User: An arginine on a helix of my target, a bacterial transcriptional regulator, meets both helices of an 80-residue minibinder.

Target: MGALASPSDPNSSHPIPVPSPTAGPAAGAEAGADPSPELLVELSQFFRLLSEPARLQLLCLLKQGPLDVAALIEATGFSQSHISRQLGQLQRAGLVSCRREGVRMIYAADDELVHDLCALVQSRLKQRLEAQLRQLQAI

Starting binder: LSKKARKQLREIDEQFADDLWAASQEFNKAKKEVADEYEAGLSEKDALAKLRAVQDKFEVGWFAIYDDYDRKVKAVKEND

Reply: That is target R92, surrounded by binder F27, Q55, D56, F58 and E59. All structures and binding effects here are computed, not observed.

User: In what direction would the binder changes L20->N, S24->D, E44->D and D70->N move binding? S24 hydrogen-bonds to target Q91; the others touch little.

Reply: Sharply downward, in the prediction. No reliable pose emerges. Disturbing the Q91 bond may contribute, but no change is isolated.

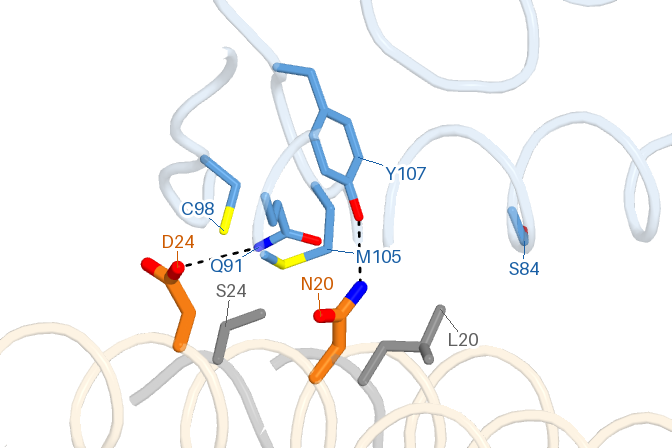
S24->D and L20->N near target Q91 and M105, with old side chains gray, new ones orange and target residues blue. The close-ups each come from a single predicted structure, whose polar contacts are dashed; only those that persist from model to model count as bonds in the text.

User: With D18->I, F27->Y and K45->Q, would the complex be more or less stable? D18 salt-bridges target R100, while F27 and K45 lie against target R92 and E38.

Reply: Far less stable, as modelled. The binder has no dependable placement, perhaps partly because isoleucine cannot pair with R100's charge.

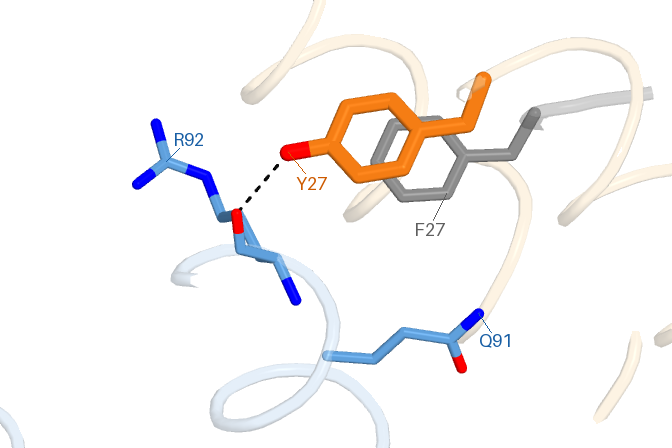
F27->Y beside target Q91 and R92.

User: Identify the impact of Y38->F and L42->R, at positions without steady target contact.

Reply: Predicted binding strength is about the same. Neither replacement engages the target, and the starting binder remains the working design.

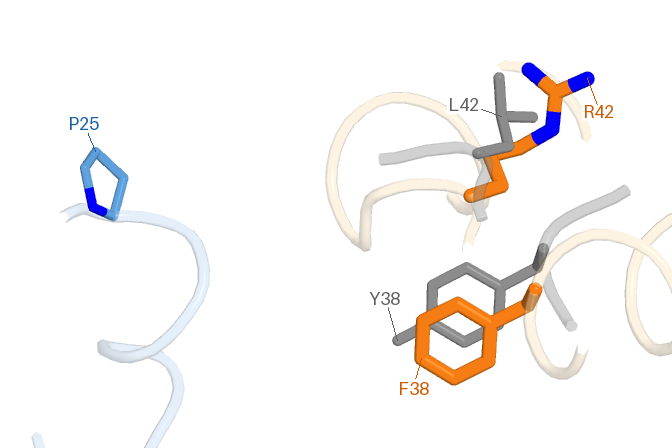
Y38->F and L42->R with target P25.

User: Do Q55->G and W62->F reduce affinity? Q55 hydrogen-bonds with target R92; W62 bonds to target S84's backbone and covers target G88.

Reply: No, predicted affinity increases, and both enter the working design. G55 only grazes R92, while F62 rests on S84 and G88. Smaller residues may seat the second helix better despite the lost hydrogen bonds.

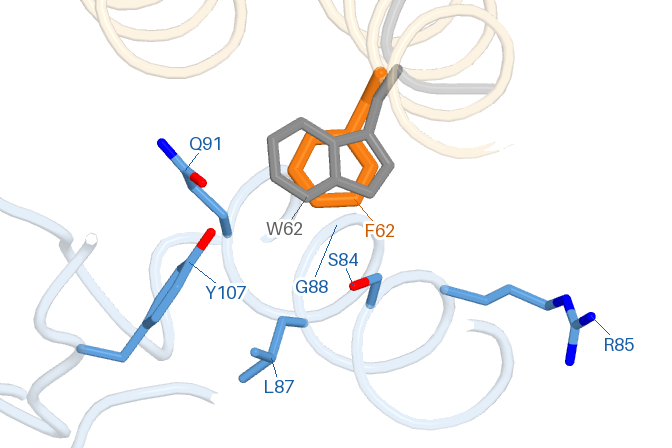
W62->F near target S84 and G88.

User: Is the effect of R10->Y, I12->V, Y66->N and D70->M positive, negative or null? Y66 leans on target S84, D70 grazes target S81, and the others lack steady contacts.

Reply: Positive for computed affinity, so all are kept. Y10 meets target V103, N66 hydrogen-bonds to S84, and M70 lies against target Q80; V12 stays uninvolved. Extra contact from both binder helices plausibly helps.

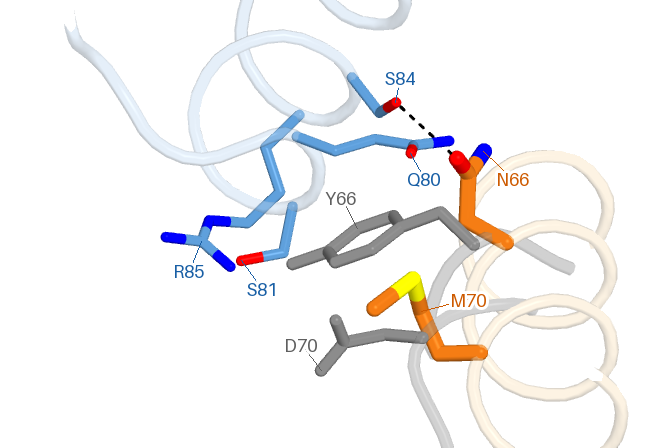
Y66->N and D70->M near target Q80 and S84.

User: Is binding impaired by A17->G, S24->R, D56->E and E59->D? A17 touches target R100 and V103, S24 bonds to target Q91, and both acids pair with target R92.

Reply: Yes, predicted binding is severely impaired. No convincing pose remains. Arginine may crowd Q91, glycine may loosen the helix, and the acids' altered reach may not suit R92.

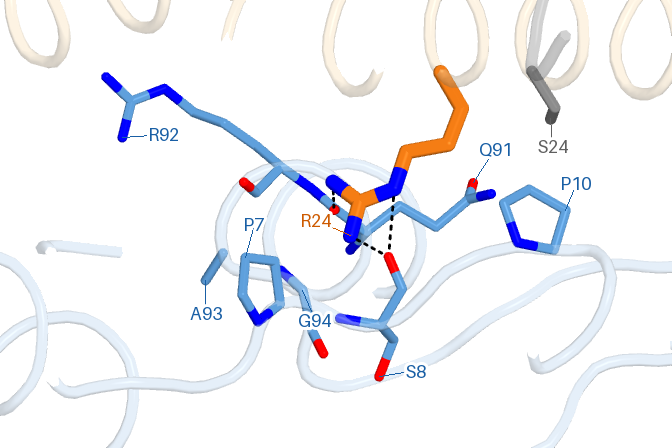
S24->R near target Q91 and R92.

User: Which way would D18->E and K45->I move binding? D18 pairs with target R100, and K45 contacts target E38.

Reply: Downward, by prediction. I45 still meets E38, but E18 loses the salt bridge and only brushes R100, suggesting that length matters as well as charge.

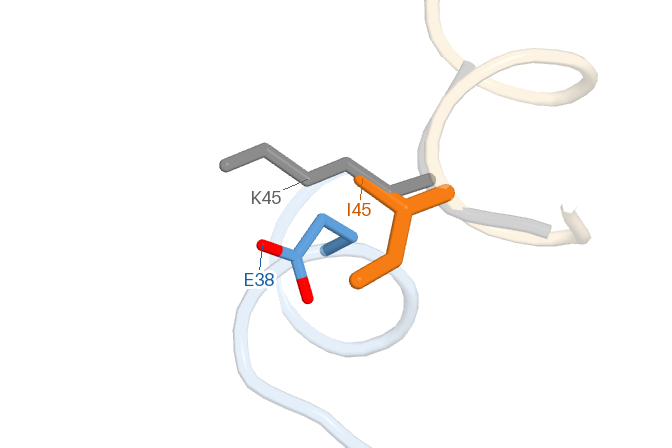
K45->I beside target E38.

User: Would F16->K, L48->F and F63->N make the complex more or less stable? F16 skims target Q80, L48 contacts target E38 and E42, and F63 rests on target R85.

Reply: More stable, as computed, and all join the working design. F48 keeps leucine's partners and adds target L39, while K16 and N63 merely skim Q80 and R85. The ring's broader nonpolar surface may explain the gain, though this round doesn't isolate it.

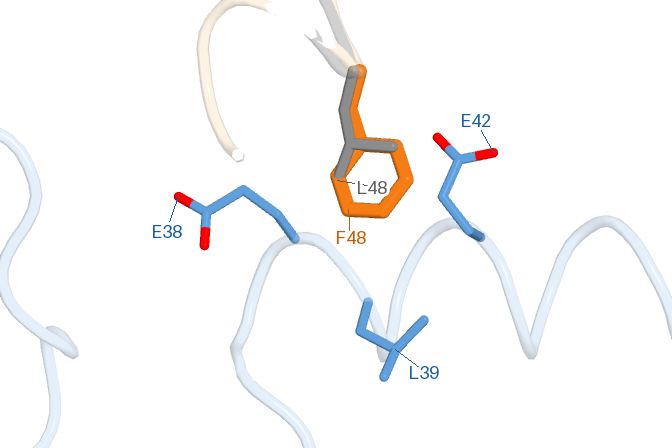
L48->F with target E38, L39 and E42.

User: Identify the impact of D18->P and E59->P. These acids form salt bridges with target R100 and R92, respectively.

Reply: Predicted binding strength decreases greatly, and the binder finds no settled position. Proline carries no charge and lacks the backbone amide hydrogen that a helix relies on, so the changes probably cost both salt bridges while distorting both helices.

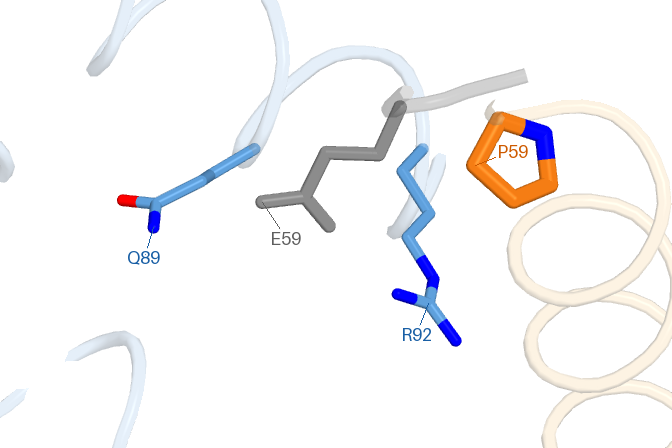
E59->P near target Q89 and R92, with the variant laid onto the earlier design's pose.

User: Do G55->Q, F62->W, N63->D and N66->V reduce affinity? On the target, G55 grazes R92, F62 covers L87 and G88, N63 brushes R85, and N66 meets S84.

Reply: Yes, predicted affinity decreases. Q55 and W62 regain hydrogen bonds to R92 and S84, V66 spreads across target S81, S84 and R85, and D63 stays marginal. Elsewhere, contacts are both gained and lost, so they don't clearly explain the decline. It does agree with the earlier preference for the smaller pair at binder positions 55 and 62.

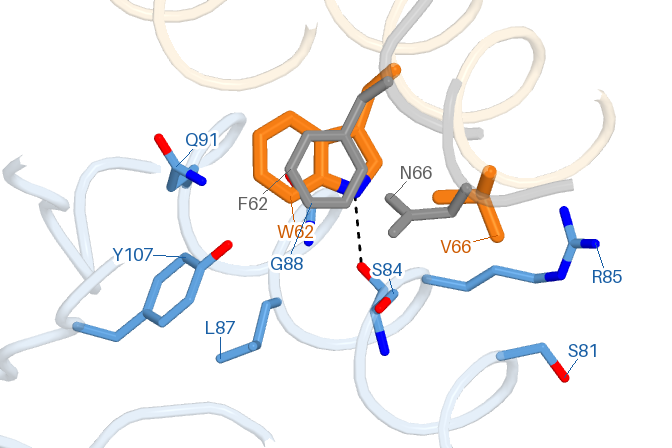
F62->W and N66->V near target S84, R85, L87 and G88.

User: Is the effect of Y10->H, E44->A, R52->K and G55->F positive, negative or null? Y10 lies on target V103, and E44 hydrogen-bonds to target S36. R52 pairs with target E42 and makes a backbone hydrogen bond to target R92, which G55 grazes.

Reply: Strongly negative for computed affinity. Without a trustworthy pose, the new contacts are unknown. A bulky ring in place of glycine could crowd R92, although the other changes may each weaken a contact too.

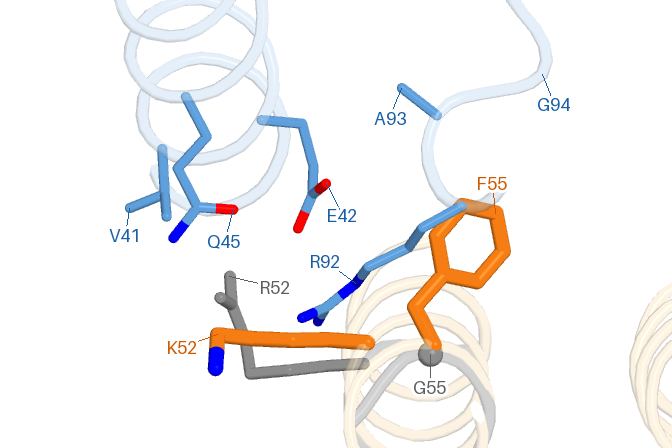
R52->K and G55->F near target E42 and R92, with the variant laid onto the earlier design's pose.

User: Is binding impaired by D18->Y, R52->T and D67->W? The old residues form salt bridges with target R100, E42 and R85, in that order.

Reply: Yes, heavily, in the prediction. The binder cannot be placed with any certainty. Each replacement is neutral, so the likely cause is the loss of charge pairs across the interface.

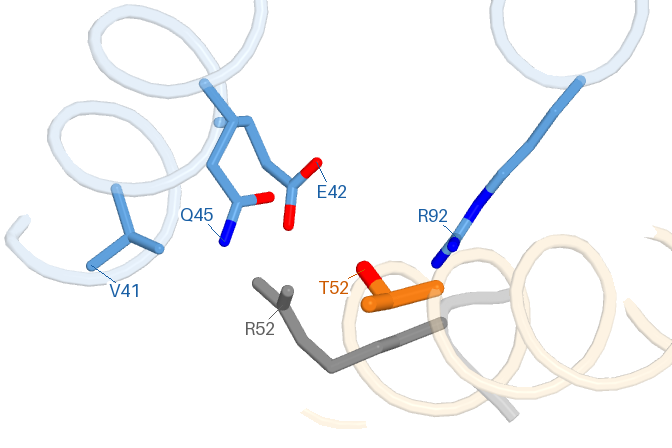
R52->T near target E42, Q45 and R92, with the variant laid onto the earlier design's pose.

User: In what direction, if any, would D18->E, S24->L, D46->E and Y69->G move binding? D18 pairs with target R100, S24 bonds to target Q91, D46 has no lasting partner, and Y69 skims target Q80.

Reply: Far downward, as modelled. The binder shifts, E18 lies against R100 without a salt bridge, and L24 only brushes target Q91 and C98. E46 and G69 make no lasting contact, and binder E59 stops resting against target R92. Losing the polar links at positions 18 and 24 together may be what unseats the first helix.

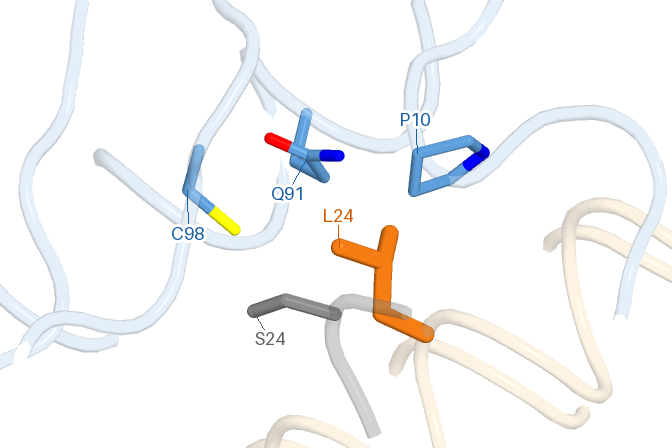
S24->L near target Q91 and C98.

User: If E14->K and K45->D went into the binder, would the complex be more or less stable? E14 touches target V103, and K45 touches target E38.

Reply: Less stable, by prediction. In a shifted pose, K14 still meets V103 but sits near the positive target R100. D45 lies against E38 and takes over the hydrogen bond to target S36 from binder E44. Both changes bring like charges together, which may outweigh a new salt bridge between binder R52 and E38.

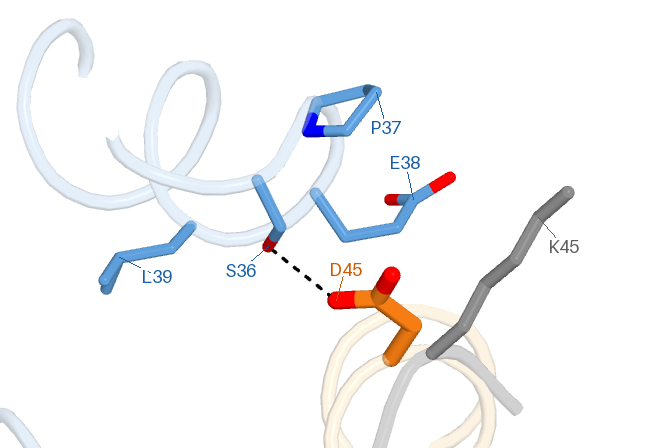
K45->D near target S36 and E38, with the old binder laid onto the new pose.

User: Identify the impact of L20->R, S24->A, E44->N and K45->Q. L20 rests on target M105 and K45 on target E38, while S24 and E44 hydrogen-bond to target Q91 and S36.

Reply: Computed binding strength falls steeply, leaving no credible arrangement of the complex. Alanine lacks the hydroxyl to bond with Q91, and arginine puts a charge beside the nonpolar M105. Either could matter, as could the other two changes.

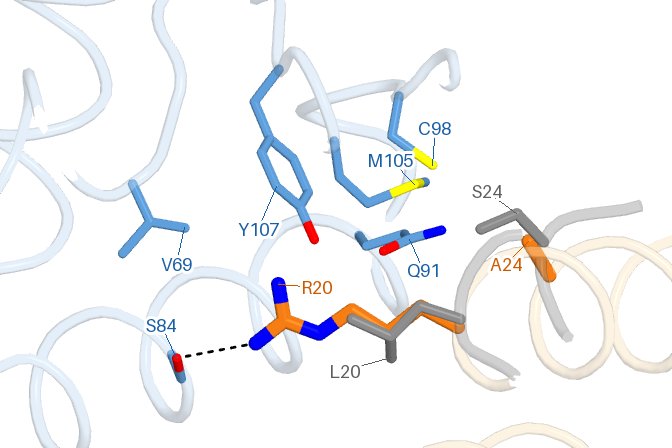
L20->R and S24->A near target Q91, M105 and Y107.

User: Do W21->F and D46->Y reduce affinity? W21 spans target R99, R100 and M105, while D46 has no regular contact.

Reply: Yes, affinity is predicted to decrease. The binder moves, and F21 keeps only R100. Since Y46 stays out of the interface, the smaller ring's poorer coverage of the target's strands is the likelier cause.

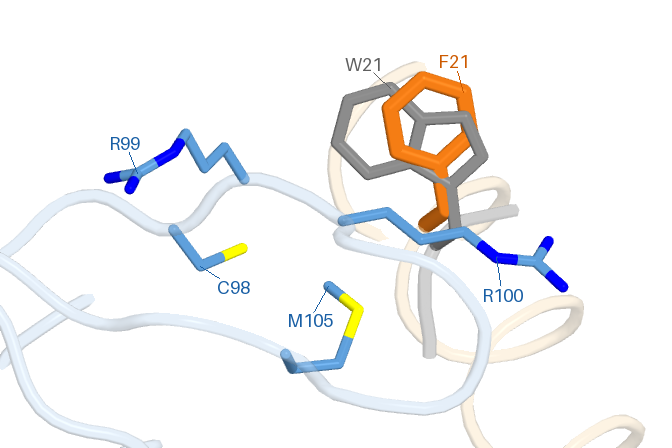
W21->F near target R99, R100 and M105.

User: Is the effect of Y10->W, S24->L and S43->K positive, negative or null? Y10 meets target V103, S24 bonds to target Q91, and S43, in the binder's loop, has no stable partner.

Reply: Very negative for predicted affinity, with no well-defined pose. Leucine cannot supply serine's hydrogen bond. Every round that replaces S24 fares much worse, which suggests that a small hydroxyl suits this spot, though the serine is never changed alone.

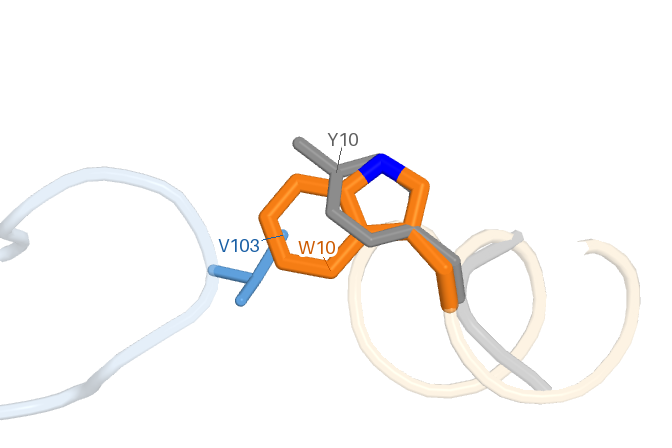
Y10->W beside target V103, with the variant laid onto the earlier design's pose.

User: Which design comes out best overall?

Reply: The working design from the eighth round, which is predicted to bind far better than the start and has a confidently modelled interface. It carries R10->Y, I12->V, F16->K, L48->F, Q55->G, W62->F, F63->N, Y66->N and D70->M.

Final binder: LSKKARKQLYEVDEQKADDLWAASQEFNKAKKEVADEYEAGLSEKDAFAKLRAVGDKFEVGFNAINDDYMRKVKAVKEND

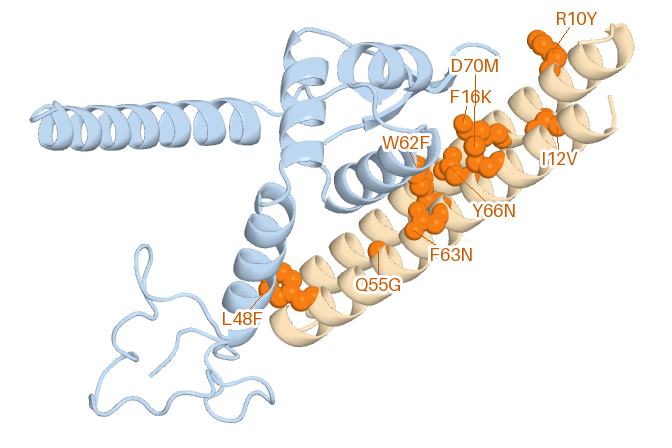
The whole final complex, with the target pale blue, the binder pale orange and side chains that differ from the start as orange spheres.

User: What does this target want from a binder?

Reply: On the binder's first helix, the predictions favor a short acid, D18, for target R100, a broad ring, W21, over the target's strands, and a small hydroxyl, S24, for target Q91. Y10 and L20 cover the nonpolar target V103 and M105.

On the second helix, they favor the acids D56 and E59 around target R92, flanked by F58 and the first helix's F27. R52 and D67 supply opposite charges for target E42 and R85. Aromatic F48, tiny G55, F62, polar N66 and nonpolar M70 are favored too, though each arrives with other changes.

The predictions argue against prolines in the helices, like charges near target R100 or E38, bulk at binder position 55, and removing or resizing the salt-bridging side chains.